Tuning a nanobody against an SMI1/KNR4 family protein

A glutamate flanked by a tyrosine and a leucine sat on a helix of the target, an SMI1/KNR4 family protein from unclassified Prevotellaceae. The starting nanobody surrounded it with a positive charge, a hydrogen bond donor and aromatic rings. All structures and changes in binding described here came from computation, not experiment.

Target sequence: MISLDRINKLKENGWWYDTPSEEYISALRELGIDPNSAIGQFYIHAEDGPTFTSKGVVLYHICWFLLFSTYELDMLRASDGLGLPKEFIPLDSFEGEVGFFYNKQTEEVFQFSLNRSTENTTQLAIIAKWDTFNLFLDWYL

Starting nanobody: QVQLQESGGGLVQAGGSLRLSCAASGNTDSIDRVGWYRQAPGKEREFVAAIRRNGRANYADSVKGRFTISRDNAKNTVYLQMNSLKPEDTAVYYCASGFGQYWGQGTQVTVSS

A model of the two together, with the target as the first chain:
């Protein structure tokens, strides 16, 4: 669940709608996201996409990408391109080989980078981690 | 908990037609969007077409007007009718559901000139 303080911040920015979208709810359920979770509540109440920008960080409105884009290719990149377990879902386009990922099982958020500065070795590095989606939102907003 | 099986691939002459099928089994009640993707040798997998349970479909620009996606909800099967095939359509075709959580093993389509 998202705290009242976070909801008020979203309303002040114009990013919170009181009536959630049924299409967004259905899409999240198909992705395996509980609409009552913090991430679920954020996206089903968020303004229409395609993206959010805060502090210079661009994130998908994932429900918009689930309905109107090819989110399957972002999922394929995460699993096949980056070797992430299936419970990780992308929160952005991984532009610049850096991006945010949500773990559906733990509710953790990670920022990963492909580290190209380490002697032509390509590996995924943890840049940042948040123990919950609510903590990630505190950082992002 | 969803299994996907593609079928209907094969060898066809340029200008010809094929129909691919994607049969879903397991926990299919939650499936809304089913998509077709393709991968040619040495290329990244690319979007072809997708359809939702309500029948709304969308297509990649490269196949608009030639390919038609449809579904039979009673059979849990999605079809891709491919007309006016070109050698550039040669690829392994995959179906996907759950927004990329479930993928079939693929079916080969080869279009000869």
């Amino acid at each position: 669940m998202i705290s009242l303080d976070r909801i008020n911040k979203l309303k002040e920015n114009g990013w919170w709608y009181d009536t959630p979208s049924e299409e967004y709810i259905s899409a999240l359920r198909e992705l395996g996201i509980d609409p009552n979770s913090a991430i679920g509540q954020f996206y089903i109440h968020a303004e229409d996409g395609p993206t959010f920008t805060s502090k210079g960080v661009v994130l998908y409105h994932i429900c918009w990408f689930l309905l109107f884009s090819t989110y399957e290719l972002d999922m394929l990149r995460a699993s096949d391109g980056l070797g992430l377990p299936k419970e990780f879902i992308p929160l952005d386009s991984f532009e610049g080989e850096v991006g945010f990922f949500y773990n559906k099982q733990t509710e953790e958020v990670f920022q990963f980078s492909l580290n190209r500065s380490t002697e032509n070795t390509t590996q995924l590095a943890i840049i940042a981690k948040w123990d919950t989606f609510n903590l990630f939102l505190d950082w992002y907003l | 908990q969803v299994q996907l099986q593609e079928s209907g691939g094969g060898l066809v002459q340029a200008g010809g037609s094929l129909r691919l099928s994607c049969a879903a089994s397991g926990n299919t009640d939650s499936i809304d969007r089913v998509g077709w993707y393709r991968q040619a040798p040495g290329k990244e997998r690319e979007f072809v077409a997708a359809i939702r349970r309500n029948g709304r479909a969308n297509y990649a620009d490269s196949v608009k007007g030639r390919f038609t996606i449809s579904r039979d909800n009673a059979k849990n099967t999605v079809y891709l009718q491919m007309n006016s095939l070109k050698p550039e359509d040669t690829a392994v075709y995959y179906c996907a559901s759950g927004f990329g959580q479930y993928w079939g093993q693929g079916t080969q389509v080869t279009v000869s000139s």

Numbering runs sequentially along each chain and follows no antibody scheme. That glutamate, target E72, formed a salt bridge with binder R33 in CDR1 and lay against Y37 and W103 of the nanobody framework. In CDR3, F99 rested on target A27, E30, L31 and L66, while Q101 hydrogen-bonded to target K104 and the backbone of target E30 and L31. In CDR2, R52 paired with target E23. Each nanobody mutant was made from and compared with the baseline, the best design up to that point.

The first mutant changed Q to R at position 101, and it ranked worse. Arginine replaced a neutral amide with a positive charge near target K104, a plausible cost. No reliable pose emerged, however, so its contacts were unknown.

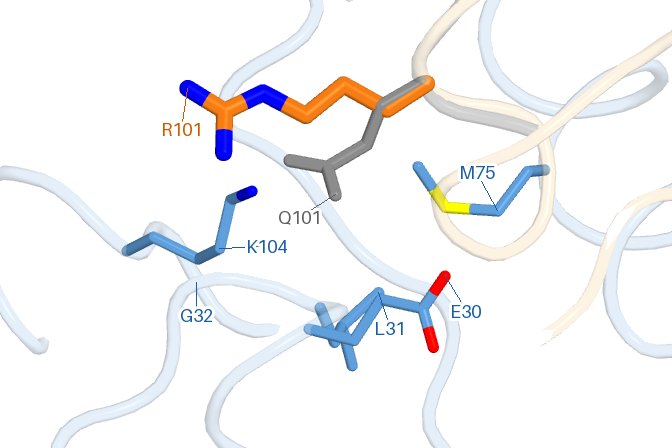
Q to R at position 101, overlaid on the baseline pose near target E30, L31 and K104, with the old side chain gray, the new one orange and target residues blue. Here and below, any dashes link polar atoms that lie close in one sampled model; some don't hold up in repeat predictions, and the text doesn't count them.

Combining F to I at position 99 with Q to W at position 101 lowered predicted affinity. One substitution shrank the side chain lying on target L31 and L66, and the other exchanged the hydrogen-bonding amide for a bulky ring. The complex could not be modelled with confidence, and either might have been responsible.

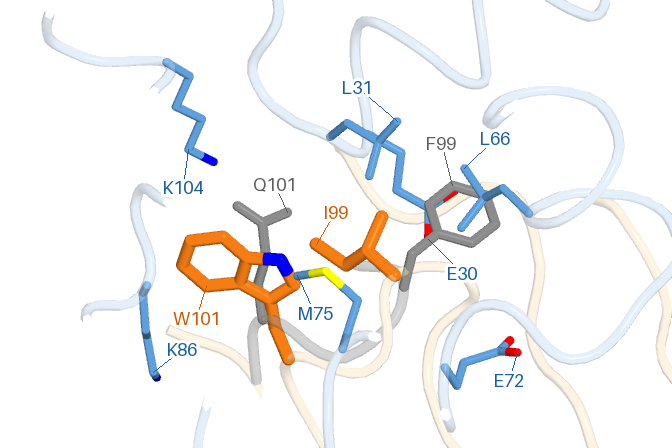
F to I at position 99 and Q to W at position 101, with target E30, L31, L66 and K104.

Q to E at position 101 was predicted to be damaging. Glutamate might have attracted target K104, but it cannot donate hydrogen bonds to backbone carbonyls as glutamine can. Although the pose was uncertain, the result suggested that opposite charge alone was not enough here.

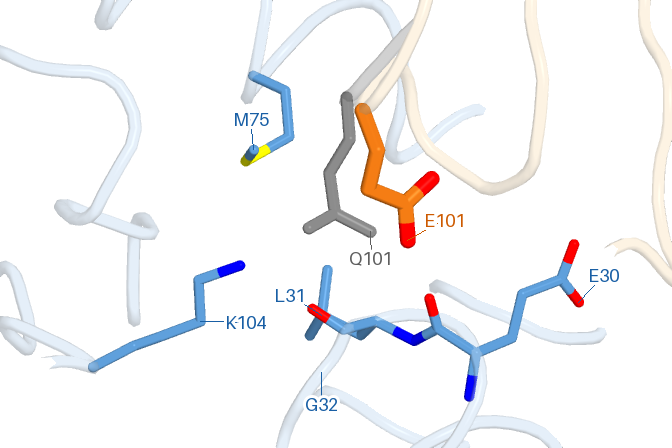
Q to E at position 101, overlaid on the baseline pose beside target E30, L31 and K104.

With I to Y at position 31, the nanobody ranked far better. This CDR1 residue only grazed target E30, both before and after. Neighbouring binder S30 gained a hydrogen bond to the E30 backbone, which hinted at a loop adjustment, but the contacts did little to explain so large a gain. This mutant became the baseline.

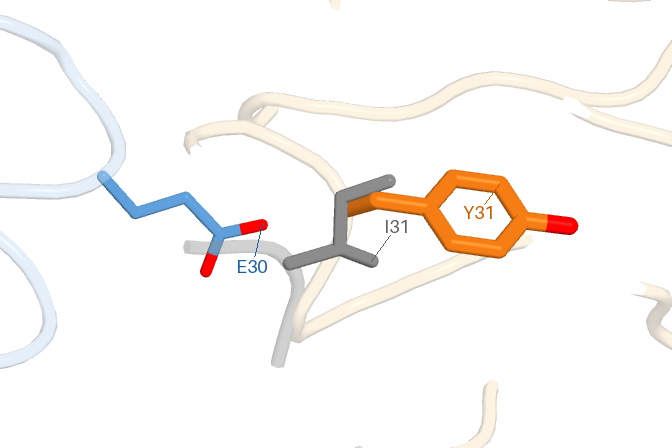
I to Y at position 31, beside target E30.

The next mutant carried Y to I at position 31, R to K at position 33 and Q to R at position 101, and its predicted affinity was far higher. K33 kept the salt bridge to target E72 and the hydrogen bond to the S69 backbone, lost the backbone bond to E30, and reached the backbone of L66. R101 still touched target L31 and bonded to the E30 backbone, but sat near the like charge of K104. Elsewhere, binder R52 regained its starting salt bridge with target E23, binder S30 lost its hydrogen bond, and binder D32 no longer lay close to the like charge of target E30.

All three substitutions were carried forward. This new baseline differed from the first mutant only at position 33, so that comparison isolated lysine as a large benefit. Its compact ammonium group may have fitted between target E72 and the nearby backbone carbonyls better than the broad guanidinium of arginine.

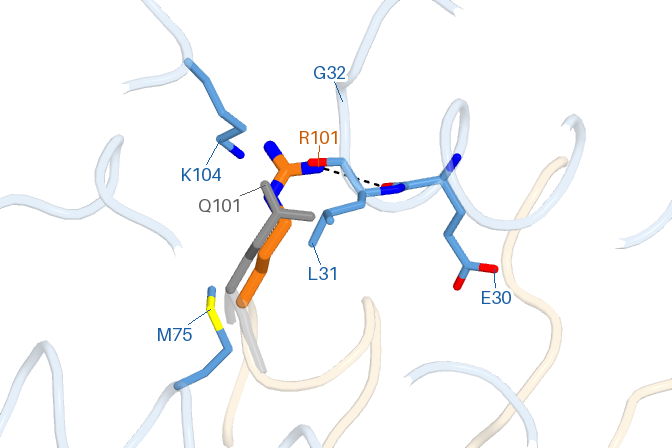
Q to R at position 101, with target E30, L31 and K104.

D to S at position 29, K to R at position 33 and G to S at position 98 together ranked far worse. Binder D29 had made no lasting contact, and G98 had only brushed target E30 and L31. Losing the lysine was a likely cost, but without a dependable pose the effects could not be separated.

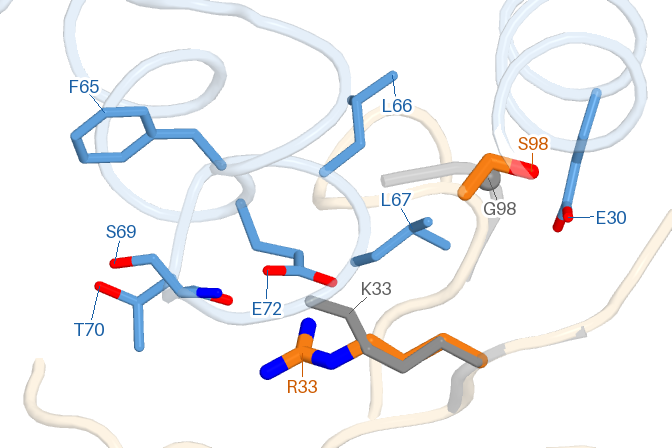
K to R at position 33 and G to S at position 98, overlaid on the baseline pose near target E30, L66, S69 and E72.

After K to R at position 33, R to V at position 52 and R to E at position 101, predicted affinity decreased sharply. Valine could not sustain the salt bridge to target E23, and the other two incoming residues had each compared poorly before. The mutant's placement was unresolved, and all three may have contributed.

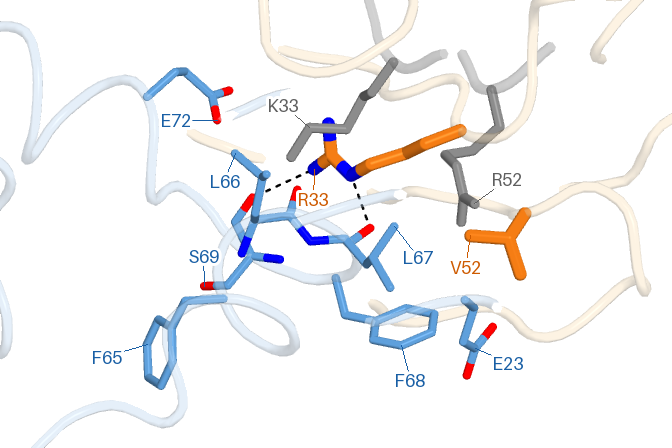
K to R at position 33 and R to V at position 52, with target E23, L66, S69 and E72.

A mutant with K to H at position 33, F to H at position 99 and G to M at position 100 ranked far worse. Histidine is shorter than lysine and mostly neutral, so it was probably a weaker partner for target E72. It is also more polar than phenylalanine, which in this baseline lay against target L31, L66 and L67. Methionine added bulk near target E72 and M75. No trustworthy pose was available to test these inferences.

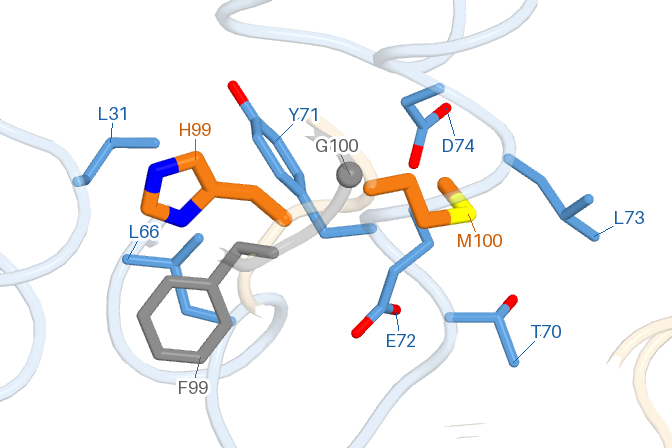
F to H at position 99 and G to M at position 100, overlaid on the baseline pose near target L31, L66 and E72.

Pairing R to K at position 56 with F to V at position 99 was predicted to be severely damaging. The CDR2 substitution preserved the charge of a residue that hardly reached target F68, whereas valine removed a well-packed ring. Position 99 was thus the likelier cause, though the new contacts could not be established.

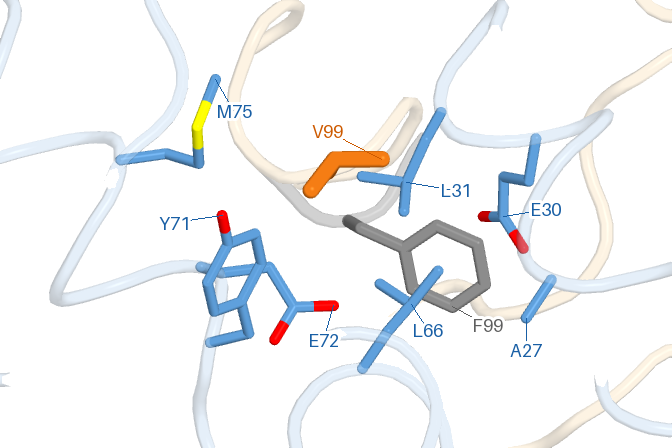
F to V at position 99, with target A27, E30, L31 and L66.

S to G at position 30 and R to Q at position 101 increased predicted affinity. Glutamine kept the contacts with target E30 and L31 and replaced the like-charge approach to K104 with a hydrogen bond. Binder G30, like the serine, only skimmed target E30, but binder I31 now settled against that glutamate. Relief of repulsion would agree with the first mutant, although added loop flexibility might also have helped. Both substitutions entered the baseline.

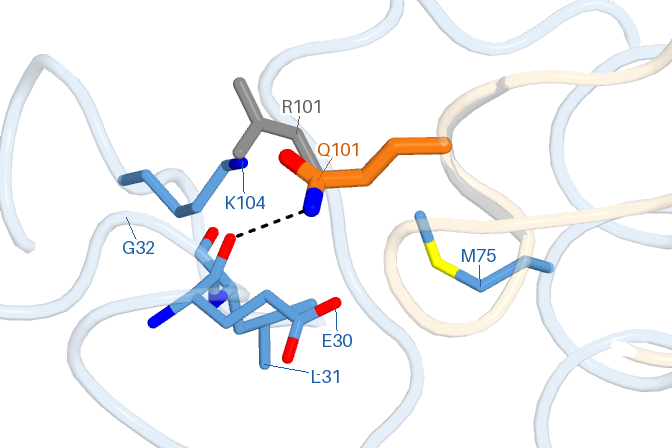
R to Q at position 101, with target E30, L31 and K104.

D to N at position 32 was predicted to be tolerated, ranking about the same. In this baseline the CDR1 aspartate again sat near the negative charge of target E30. Asparagine kept the backbone bond to E30 and added hydrogen bonds to target S26 and E30. Binder R52 and G98 also gained contacts, while binder I31 lost its packing. The added contacts brought no clear advantage, and the baseline kept D32.

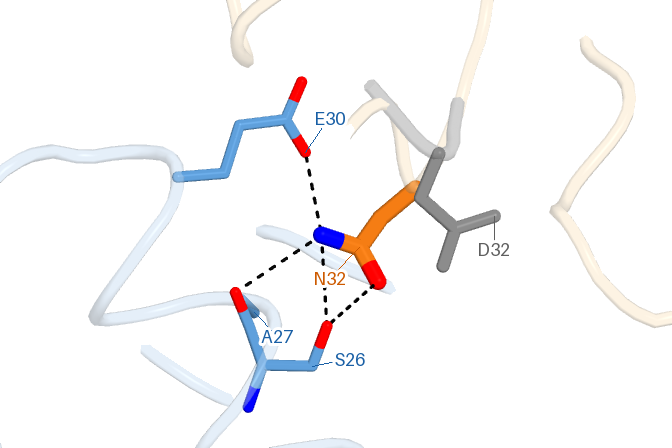
D to N at position 32, with target S26, A27 and E30.

With K to H at position 33 and G to N at position 100, predicted affinity was far lower. H33 hydrogen-bonded to target E72 but lacked the salt bridge and the bonds to the L66 and S69 backbone. N100 bonded to the backbone of target E72. The nanobody also shifted, so that its Y37 lost the hydrogen bond to E72 and its R45 paired with target D80. The new contacts apparently did not make up for the old arrangement.

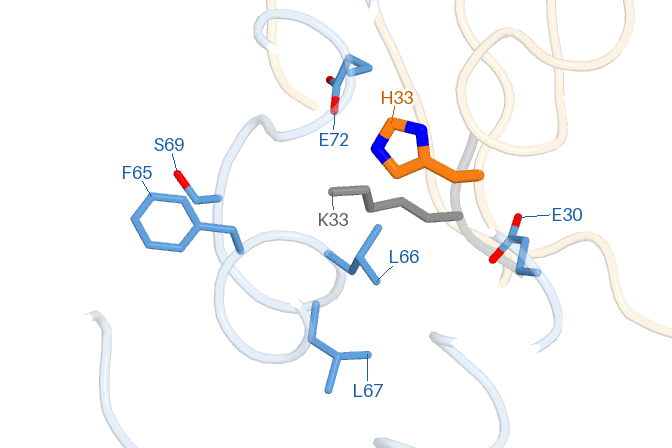
K to H at position 33, with target E30, L66, S69 and E72.

R to E at position 52, F to L at position 99 and G to R at position 100 gave a mutant that ranked far worse. These substitutions reversed the charge facing target E23, removed the aromatic ring and put a long side chain where there had been none. Any could have been costly, and no convincing pose was found.

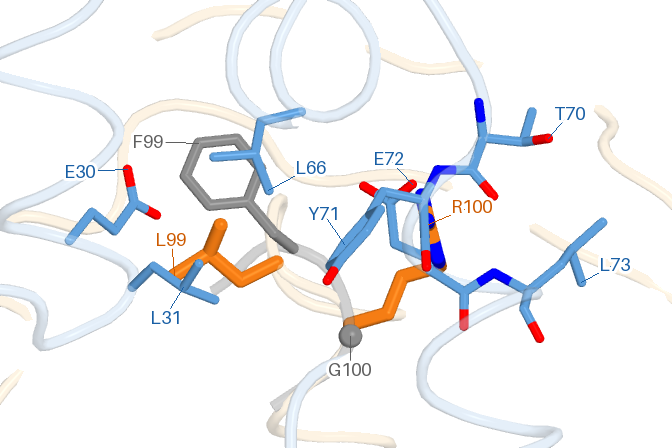
F to L at position 99 and G to R at position 100, overlaid on the baseline pose near target L31, L66 and E72.

The combination of D to S at position 29, K to R at position 33 and Q to E at position 101 greatly decreased predicted affinity. Its binding mode was uncertain. Earlier comparisons pointed to the loss of lysine at the target L66 backbone and of glutamine at the E30 backbone, without excluding an effect of position 29.

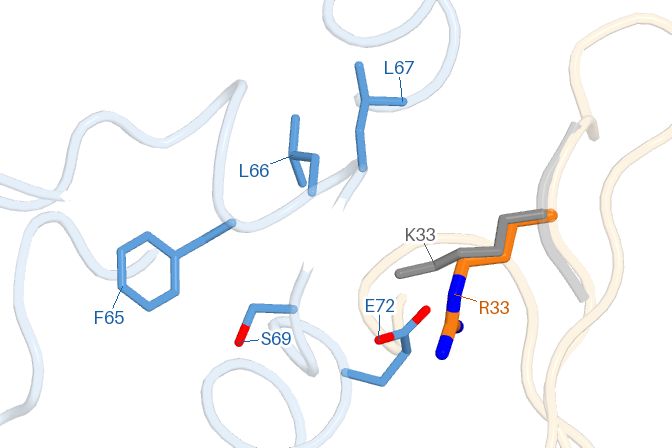
K to R at position 33, overlaid on the baseline pose near target L66, S69 and E72.

K to N at position 33 with F to I at position 99 was predicted to be highly damaging. Short, neutral asparagine could form no salt bridge with target E72, and branched isoleucine offered the target leucines no flat face. Both explanations rested on chemistry alone, since the mutant could not be placed reliably.

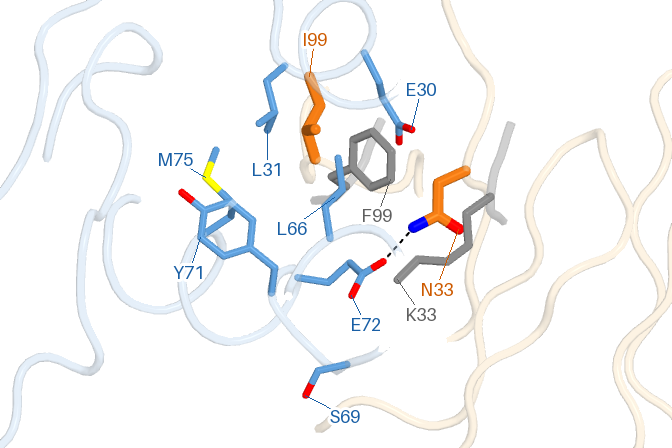
K to N at position 33 and F to I at position 99, with target L31, L66, S69 and E72.

Changing I to V at position 31 left predicted affinity about the same. The smaller side chain reduced packing against target E30 to a glancing touch, which suggested that this contact mattered little. The baseline retained isoleucine.

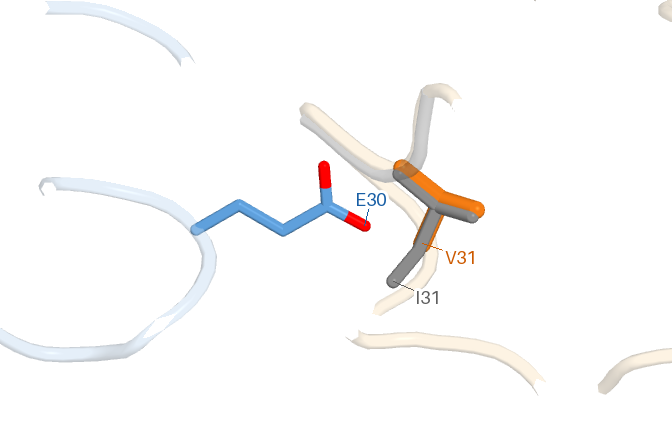
I to V at position 31, beside target E30.

A mutant bearing I to N at position 31, F to M at position 99 and Q to I at position 101 ranked far worse. Methionine was hydrophobic but lacked the rigid ring, isoleucine could not hydrogen-bond to target K104, and asparagine made position 31 polar. With the pose undetermined, no single cause could be assigned.

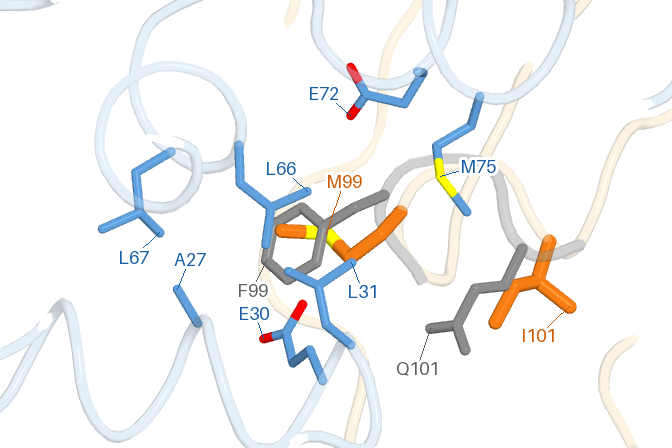
F to M at position 99 and Q to I at position 101, with target A27, E30, L31, L66 and L67.

F to K at position 99, made alone, gave a far lower predicted affinity. The ring had lain against target A27, E30, L31, L66 and L67. The lysine's contacts could not be resolved, but this largely nonpolar patch was probably a poor setting for a flexible, charged side chain, despite the nearby glutamates.

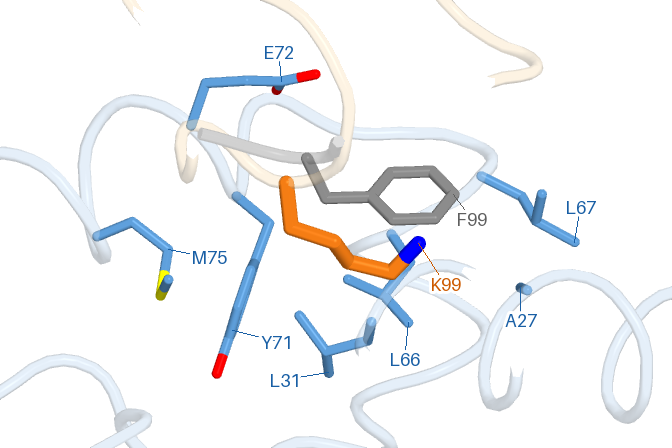
F to K at position 99, overlaid on the baseline pose near target A27, L31, L66 and L67.

The best design overall differed from the start by S to G at position 30 and R to K at position 33. It ranked far better than the starting nanobody, and its interface was predicted with confidence.

Best design: QVQLQESGGGLVQAGGSLRLSCAASGNTDGIDKVGWYRQAPGKEREFVAAIRRNGRANYADSVKGRFTISRDNAKNTVYLQMNSLKPEDTAVYYCASGFGQYWGQGTQVTVSS

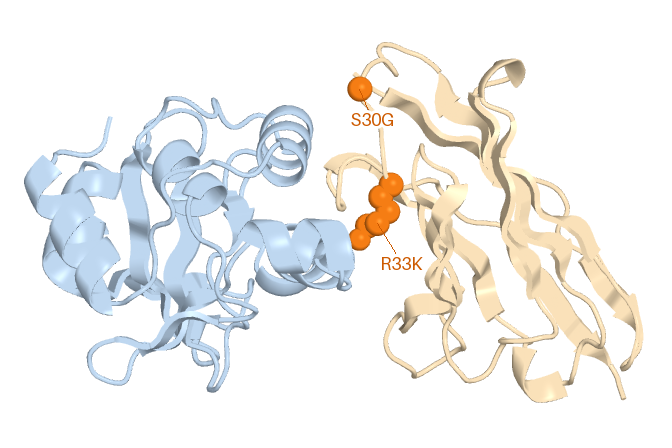
The whole complex, with the target pale blue, the nanobody pale orange and the substituted positions 30 and 33 as orange spheres.

Taken together, the predictions favored a binder built around positions 33, 99 and 101. Lysine at position 33, joining target E72 to the backbone of L66 and S69, was the best-supported gain. Phenylalanine at position 99 covered the leucine-rich patch, and every mutant lacking it ranked lower, although only lysine was tested there alone. Neutral glutamine at position 101 suited both the target E30 backbone and K104. Around these, binder R52 paired with target E23, while the untested framework residues Y37, R45, F47 and W103 covered target T70, E72, L73 and L76.

The predictions allowed more freedom at binder positions 30 to 32. They disfavored arginine in place of K33 and a charge at position 99 or 101. They also went against shorter residues at position 33 and replacement of R52 or G100, though those substitutions appeared only in combination with others.